# An antibody Fv against HPr, mutation by mutation

The surface covered by our binder was a hydrophobic, largely helical patch, rich in methionine, leucine and alanine and bordered by loops carrying positive charge. It belonged to the bacterial phosphocarrier protein HPr.

The target sequence: MKKFEYVIKEPVGIHARPASLLVKEASKFKSNIIIFRDEENANVKRLMSLMALGIKCSETVKFEVEGEDEEIAAEQMEKFCQLNL

The starting Fv: VH: EVQLLESGGGLVQPGGSLRLSCAASGFTISDYFMAWVRQAPGKGLEWVSLLVPNRDIAYYADSVKGRFTISRDNSKNTLFLQMNRLRVEDTAVYFCVRYDVSSEDLSVLWGRGTLVTVSS VL: DIQMTQSPSTLSASVGDRVTMTCRASQTVSIFLAWYQQKPGKAPKLLIYQASDLQSGIPSRFSGSGSGTEFTLTISSLQPDDVATYYCQQYNPPSTFGLGTKVEIK

Structure prediction before any mutation:
Amino acid sequence: MKKFEYVIKEPVGIHARPASLLVKEASKFKSNIIIFRDEENANVKRLMSLMALGIKCSETVKFEVEGEDEEIAAEQMEKFCQLNL
Amino acid sequence: EVQLLESGGGLVQPGGSLRLSCAASGFTISDYFMAWVRQAPGKGLEWVSLLVPNRDIAYYADSVKGRFTISRDNSKNTLFLQMNRLRVEDTAVYFCVRYDVSSEDLSVLWGRGTLVTVSS
Amino acid sequence: DIQMTQSPSTLSASVGDRVTMTCRASQTVSIFLAWYQQKPGKAPKLLIYQASDLQSGIPSRFSGSGSGTEFTLTISSLQPDDVATYYCQQYNPPSTFGLGTKVEIK
């Protein structure tokens, strides 16, 4: 299992368009990818579950990545966050 | 018993306003995605608006943006659609819809609908 | 908003036939597509979500496929109970429905 944290810089947070881009990126990987907002969590590959978290700009989120390709998946997901969130 | 009951429909002239209500029972409305979907007589489904759970984030179809406002009152467990500057093409049965994303399966609950007729 | 084009508008087939209908999006919707069945006087029923995920309680003769801009709903062996209108919906807000495909038995 690989873990990383990220502070959201996208002004609108993780909503419709940013959420769909994050799901698209996560779907490239076979690993299970879970995002945490404090005590709530969602499977990053499920658009409406991800949107239901209501993640806003300046919030810290945690990703947990577990599976066959977890090393590359976690690396690419963190890079994606840095470039797009 | 889990139910959605729409009300507030009726006959209104073009340019008028109506507020639709959707009373939810058997669940807490703020925990779910809530939406309005309409269907003109003899026509297909048209998505109108969506309200995100536990957040003041709403989405609208282009055809209603700026004229319609979705909202909820958690103390009444009720969803609303404020419709302003109504047009003849807004004539439809309006359904209240709940999306449940808490399980692995997406679950969708539909109300019975309320008829809005916009006519001179 | 993304336009969803369904074809055919009406489909007539015999019991036991393999039936296929399509939904095309004006721009990519990734896999965020659902299929609904609606019978006259009834609320729509969700069949498929995430392009290919079968809803619990829906018969396995229903299947969905596709991604991006082109999607297909298939009924492997048409039954009398499948007479209905079928709608696709892209559900990344703002969402849109297709105009529907009406399925009839010959």

All structures and outcomes here came from computational prediction, and none was confirmed by experiment. The prefixes H: and L: mark the binder's heavy and light chains, and unprefixed residues belong to HPr. Numbering runs sequentially along each chain, without an antibody scheme. Each variant was built on, and compared with, the best design so far, which we will call the working design.

## H:Ile57 to Val, L:Phe32 to Trp, L:Tyr49 to Ile

At the outset, H:Ile57 rested against His15, L:Phe32 covered Ser20, Val23 and Leu47, and the framework residue L:Tyr49 grazed Arg46. With Val, Trp and Ile in their places, the variant underperformed in silico. It could not be placed reliably on HPr, and no single mutation could be blamed.

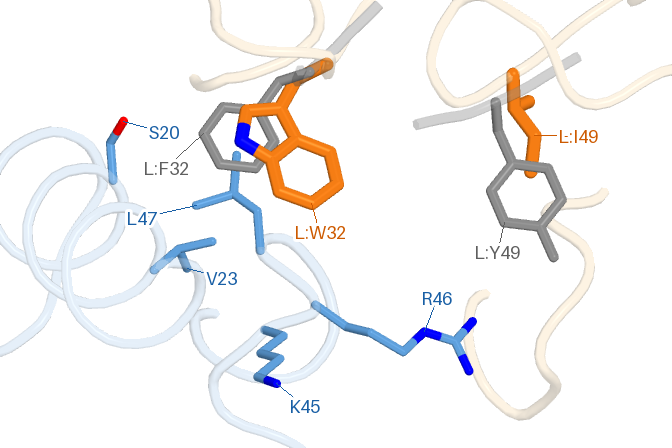
L:Phe32 to Trp and L:Tyr49 to Ile near Val23, Arg46 and Leu47, with old side chains gray, new ones orange and target residues blue. Each close-up shows one of several predicted models, with close polar atoms joined by dashes; the text goes by what most predictions agree on, which may be fewer bonds.

## H:Val101 to Thr

In CDR-H3, H:Val101 touched Met48 and hydrogen-bonded through its backbone to Ser49. Threonine was predicted to be damaging. The binding geometry was uncertain, though a hydroxyl beside methionine may have carried a cost in this background.

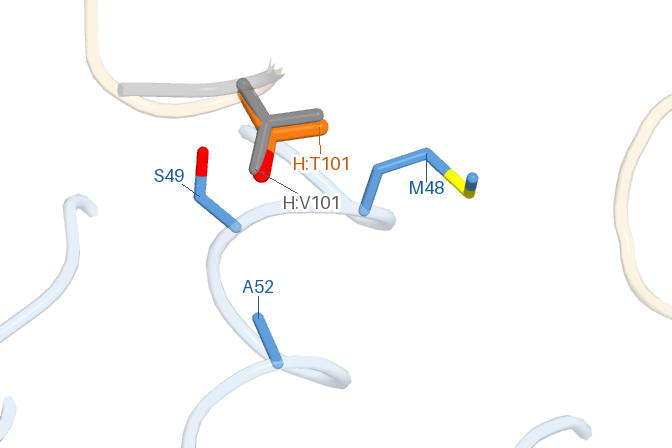
H:Val101 to Thr beside Met48, Ser49 and Ala52.

## L:Asn92 to Leu

Over in CDR-L3, L:Asn92 contacted Ala16 and Leu47 and made a hydrogen bond to Ser20. Leucine was predicted to be tolerated, with no clear change, and was not carried forward. It kept only the Leu47 contact, so hydrophobic packing perhaps offset the lost bond.

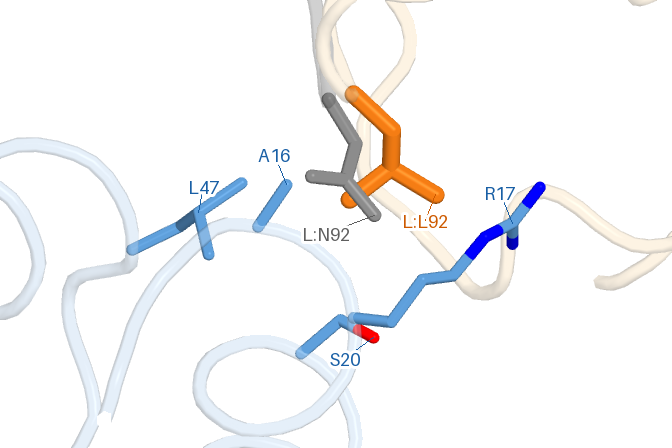
L:Asn92 to Leu with Ala16, Arg17, Ser20 and Leu47.

## H:Tyr59 to Trp

H:Tyr59, in CDR-H2, lay against Ala16 and Met51. The tryptophan variant underperformed in silico. No dependable model of the complex emerged, but the larger ring may have fitted poorly.

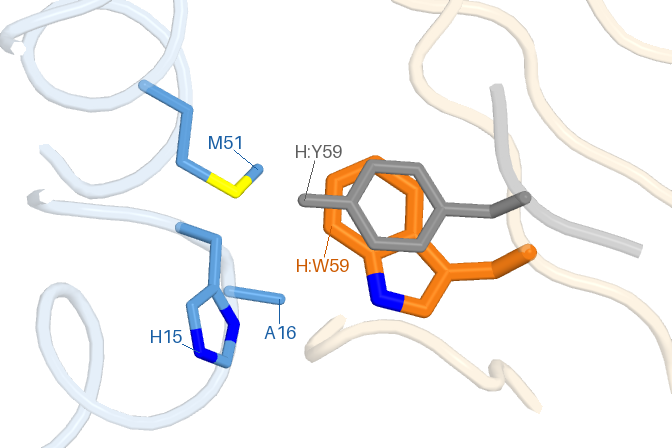
H:Tyr59 to Trp near His15, Ala16 and Met51.

## L:Asn92 to Trp

Here tryptophan replaced the asparagine that met Ala16, Ser20 and Leu47. This mutation was predicted to be damaging, and its contacts remained unresolved. Since leucine had been tolerated, bulk seemed a likelier problem than hydrophobicity.

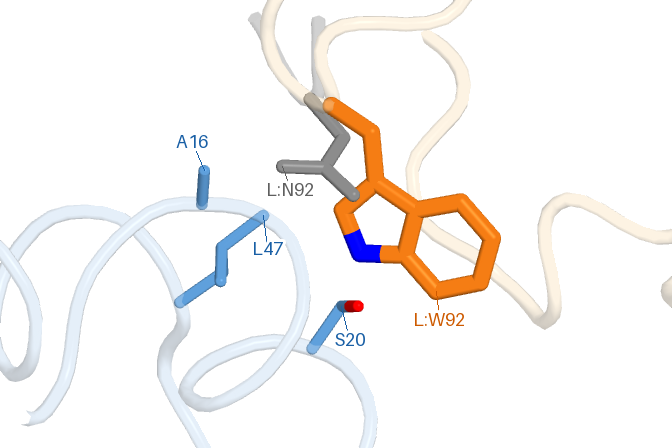
L:Asn92 to Trp beside Ala16, Ser20 and Leu47.

## H:Tyr59 to Leu

Leucine removed the aromatic ring that leaned on Ala16 and Met51. In silico, it underperformed the working design. The binder's position was unclear, so we could only suspect that a shorter, branched side chain failed to span those partners.

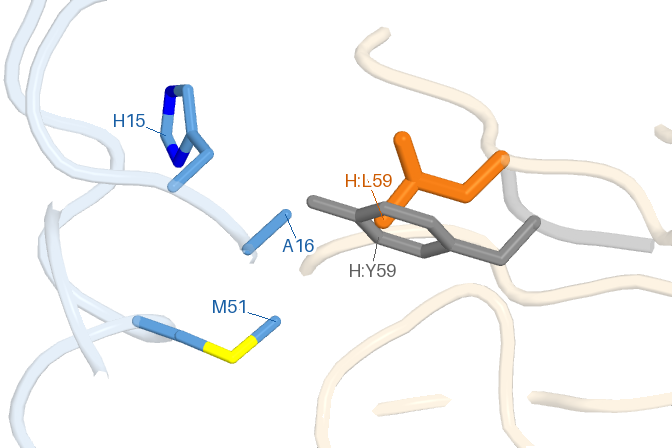
H:Tyr59 to Leu with His15, Ala16 and Met51.

## H:Asp105 to Arg, L:Ser30 to Asn, L:Asn92 to Asp

Neither H:Asp105 in CDR-H3 nor L:Ser30 in CDR-L1 touched HPr consistently, whereas L:Asn92 engaged Ala16, Ser20 and Leu47. Together, the mutations were predicted to be damaging. No trustworthy arrangement was found. Burying a charge near Leu47 was one possible cause, and disturbing CDR-H3 was another.

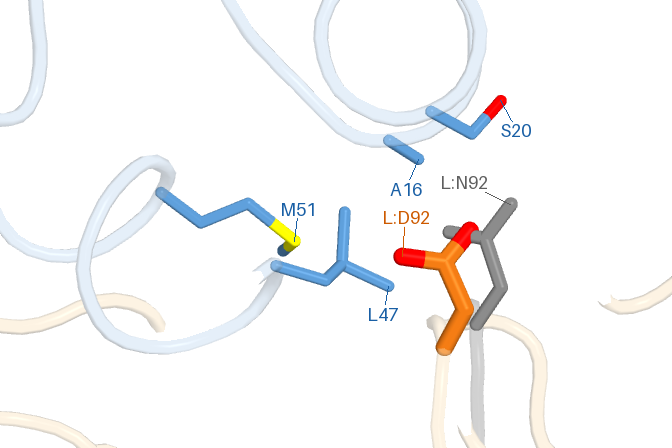
L:Asn92 to Asp, overlaid on the earlier design's pose, near Ala16, Ser20, Leu47 and Met51.

## H:Arg55 to Asn, L:Phe32 to Tyr, L:Pro93 to Leu

H:Arg55, in CDR-H2, bonded to the Gly54 backbone but sat near the similarly charged Arg37. L:Phe32 covered Ser20, Val23 and Leu47, and L:Pro93 touched Met51. The combined variant underperformed in silico. Without a settled structure, contacts could not explain why.

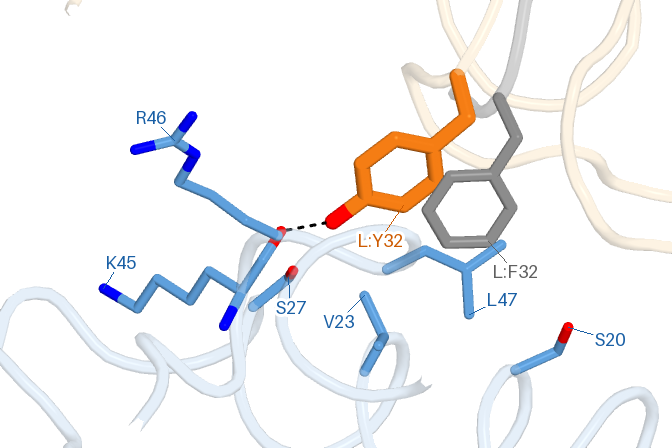
L:Phe32 to Tyr, with Ser20, Val23 and Leu47 among its neighbors.

## H:Tyr59 to Phe

Phenylalanine preserved the ring that met Ala16 and Met51, dropping just the hydroxyl. The change was predicted to be damaging, and the interface became uncertain. With Trp and Leu also losing ground, the hydroxyl appeared to matter, although it had shown no hydrogen bond to HPr in the starting model.

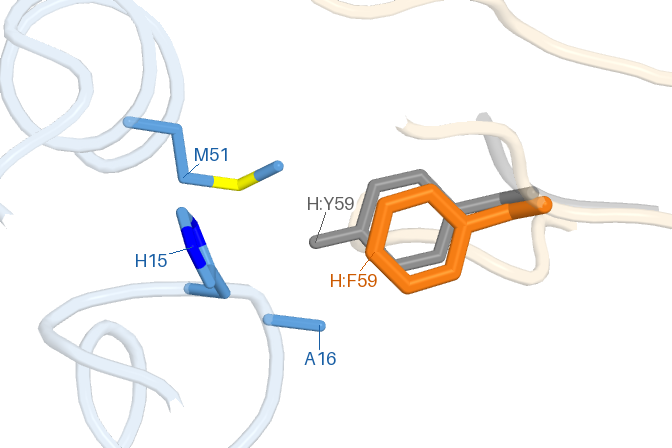
H:Tyr59 to Phe, overlaid on the earlier design's pose, beside His15, Ala16 and Met51.

## H:Val101 to Thr, H:Glu104 to Asp, L:Asn92 to Leu

Two familiar mutations returned, at H:Val101 by Met48 and Ser49 and at L:Asn92 by Ala16, Ser20 and Leu47. They came with a shortening of H:Glu104, a CDR-H3 residue that only brushed Arg46. This variant outperformed the starting Fv in silico and became the working design.

H:Thr101 kept the backbone bond and lay against both Met48 and Ser49, while L:Leu92 touched Leu47. H:Asp104 hydrogen-bonded to Asn43 and, through its own backbone, to Arg46. Because threonine alone had hurt and leucine alone had been neutral, the gain probably involved the aspartate or cooperation among the mutations. Aspartate was never tested separately.

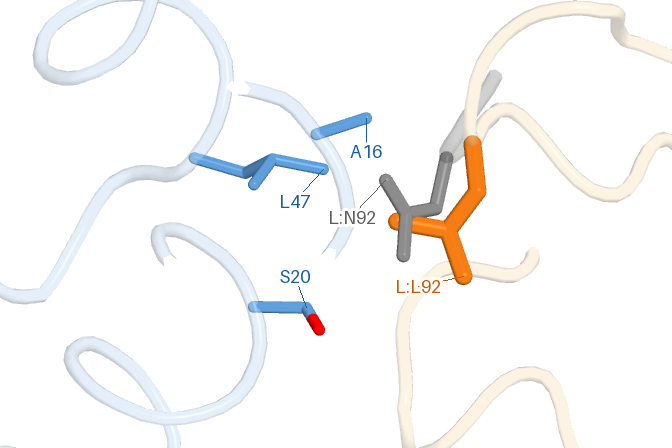
L:Asn92 to Leu near Ala16, Ser20 and Leu47.

## H:Phe33 to Met

H:Phe33, in CDR-H1, sat on Met48, Met51 and Ala52, at the heart of the patch. Methionine was predicted to be advantageous and was kept.

Its partners were the same, but the surroundings adjusted: H:Val52 reached Met51, H:Tyr59 hydrogen-bonded to His15, and L:Leu92 lost Leu47. A flexible side chain may have nestled among the target's methionines more easily than a rigid ring, letting CDR-H2 settle in.

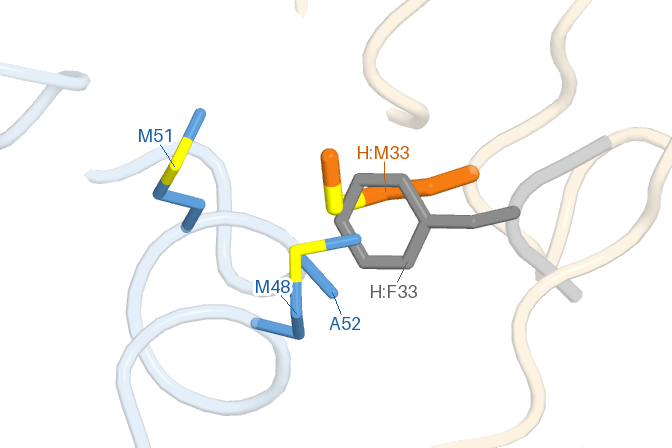
H:Phe33 to Met against Met48, Met51 and Ala52.

## H:Leu50 to Val, H:Tyr59 to Lys, L:Asp53 to Ser

H:Leu50, in CDR-H2, skimmed Met51, and H:Tyr59 now bonded to His15 while touching Ala16. L:Asp53, in CDR-L2, formed a salt bridge with Arg46. The variant underperformed by a wide margin in silico.

H:Lys59 rested on His15, while H:Val50 and L:Ser53 found no stable partners. The binder shifted, drawing H:Arg55 toward Arg37 and Gly54 and breaking hydrogen bonds to Asn43 and Lys45. Losing both the tyrosine and the salt bridge plausibly contributed, though their effects could not be separated.

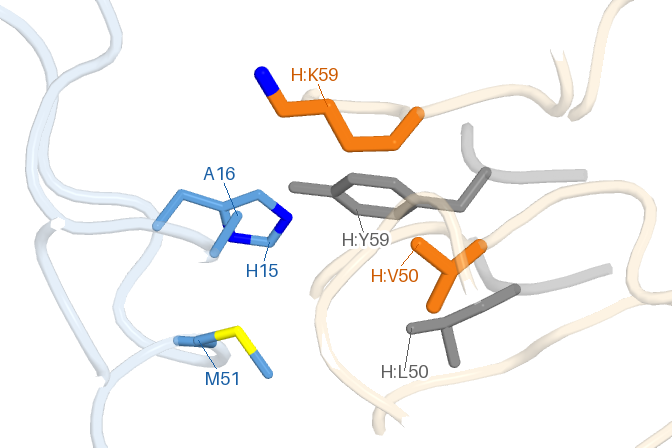
H:Tyr59 to Lys and H:Leu50 to Val with His15, Ala16 and Met51.

## H:Arg55 to Met

In the working design, H:Arg55 bonded to the Val12 backbone and lay along Gly54 and Lys56. Methionine outperformed it in silico and was carried forward.

H:Met55 settled on Gly13 and Gly54. Its neighbor H:Asn54 now touched Arg37, bonded to the Leu53 backbone, and used its own backbone to bond with Lys56. Removing a positive charge near Arg37 and Lys56 likely allowed the loop to approach.

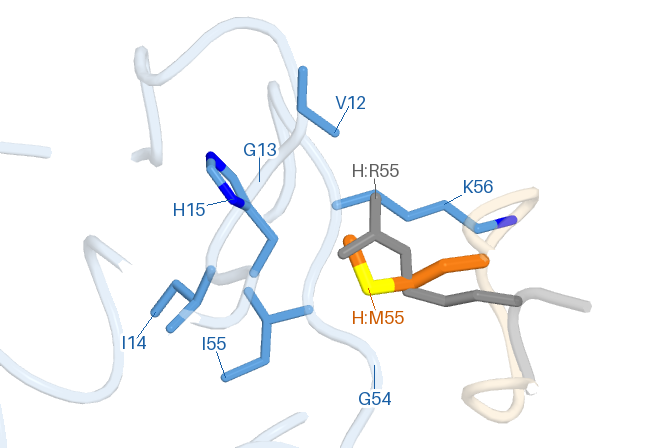
H:Arg55 to Met near Val12, Gly13, Gly54 and Lys56.

## L:Phe32 to Leu

In CDR-L1, the ring of L:Phe32 still spanned Ser20, Val23 and Leu47. Leucine was predicted to be severely damaging. It reached only Leu47, and both H:Asn54 and H:Met55 lost contacts too. The broad ring apparently helped seat the whole Fv.

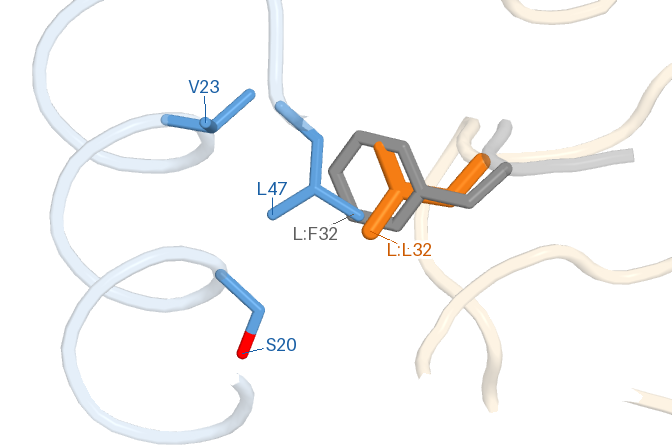
L:Phe32 to Leu beside Ser20, Val23 and Leu47.

## H:Thr101 to Met

H:Thr101 was tucked against Met48 and Ser49. With methionine there, the design underperformed in silico. Those partners remained, although H:Asn54 lost Arg37. The local contacts offered no explanation, but the site may have preferred a compact side chain.

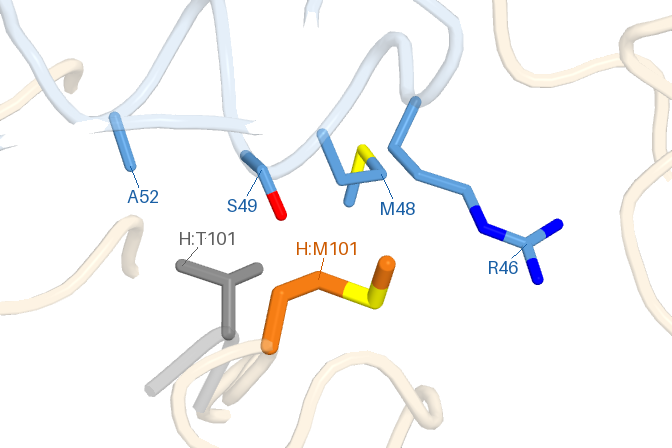
H:Thr101 to Met with Arg46, Met48, Ser49 and Ala52.

## H:Met33 to Phe, L:Gln50 to Arg, L:Leu92 to Asn

H:Met33, on Met48, Met51 and Ala52, and L:Leu92, now on Ser20, reverted to their starting identities. Arginine replaced L:Gln50, which bonded from CDR-L2 to the Lys45 backbone. The combination was predicted to be highly damaging.

The binder adopted a different orientation. H:Phe33 met Leu47, Met48 and Met51, L:Arg50 had no lasting contact, and L:Asn92 bonded to the backbone from Leu47 to Ser49. New hydrogen bonds were thus no guarantee of a better design. Repulsion between L:Arg50 and the basic rim may have compounded the loss of H:Met33.

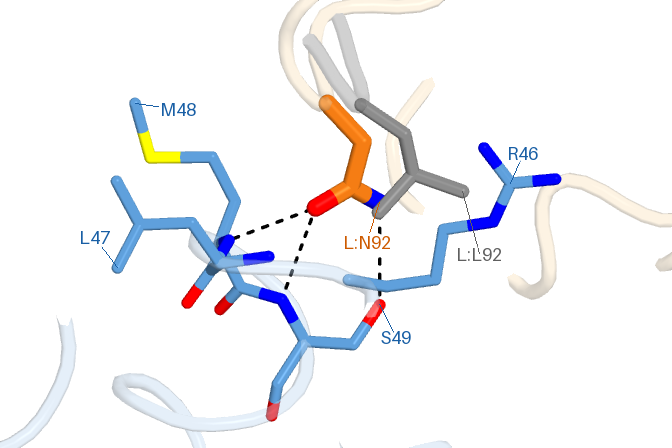
L:Leu92 to Asn, with the old binder overlaid on the new pose, near Arg46, Leu47, Met48 and Ser49.

## The resulting design

The best design overall combined H:Phe33 to Met, H:Arg55 to Met, H:Val101 to Thr, H:Glu104 to Asp and L:Asn92 to Leu. It far outperformed the start in silico, and its interface was predicted with confidence.

Its sequence: VH: EVQLLESGGGLVQPGGSLRLSCAASGFTISDYMMAWVRQAPGKGLEWVSLLVPNMDIAYYADSVKGRFTISRDNSKNTLFLQMNRLRVEDTAVYFCVRYDTSSDDLSVLWGRGTLVTVSS VL: DIQMTQSPSTLSASVGDRVTMTCRASQTVSIFLAWYQQKPGKAPKLLIYQASDLQSGIPSRFSGSGSGTEFTLTISSLQPDDVATYYCQQYLPPSTFGLGTKVEIK

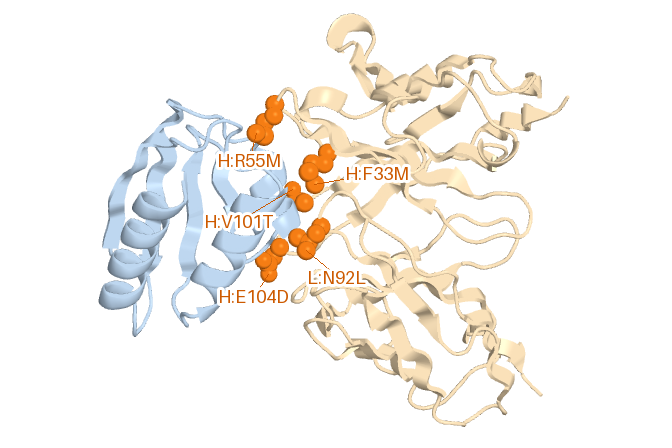
The whole final complex, with HPr pale blue, the binder pale orange and the mutated side chains as orange spheres.

## What HPr wanted from a binder

The predictions favored hydrophobic cover over Leu47, Met48, Met51 and Ala52, supplied by flexible H:Met33 alongside H:Tyr99 and L:Tyr91. On the flanks, they favored phenylalanine at L:32, reaching Ser20 and Val23, and tyrosine at H:59, which in the final model bonded to the Ala16 backbone. Compact threonine at H:101 and leucine at L:92 belonged to a successful combination, though neither helped alone.

Around the basic rim, the models preferred acidic or neutral partners: H:Asp104 and L:Asp53 in salt bridges with Arg46, L:Gln50 and H:Asn54 bonding to backbone, and uncharged H:Met55 against the glycines. They argued against replacing H:Tyr59, shrinking L:Phe32, lengthening H:Thr101, or presenting positive charge to that rim.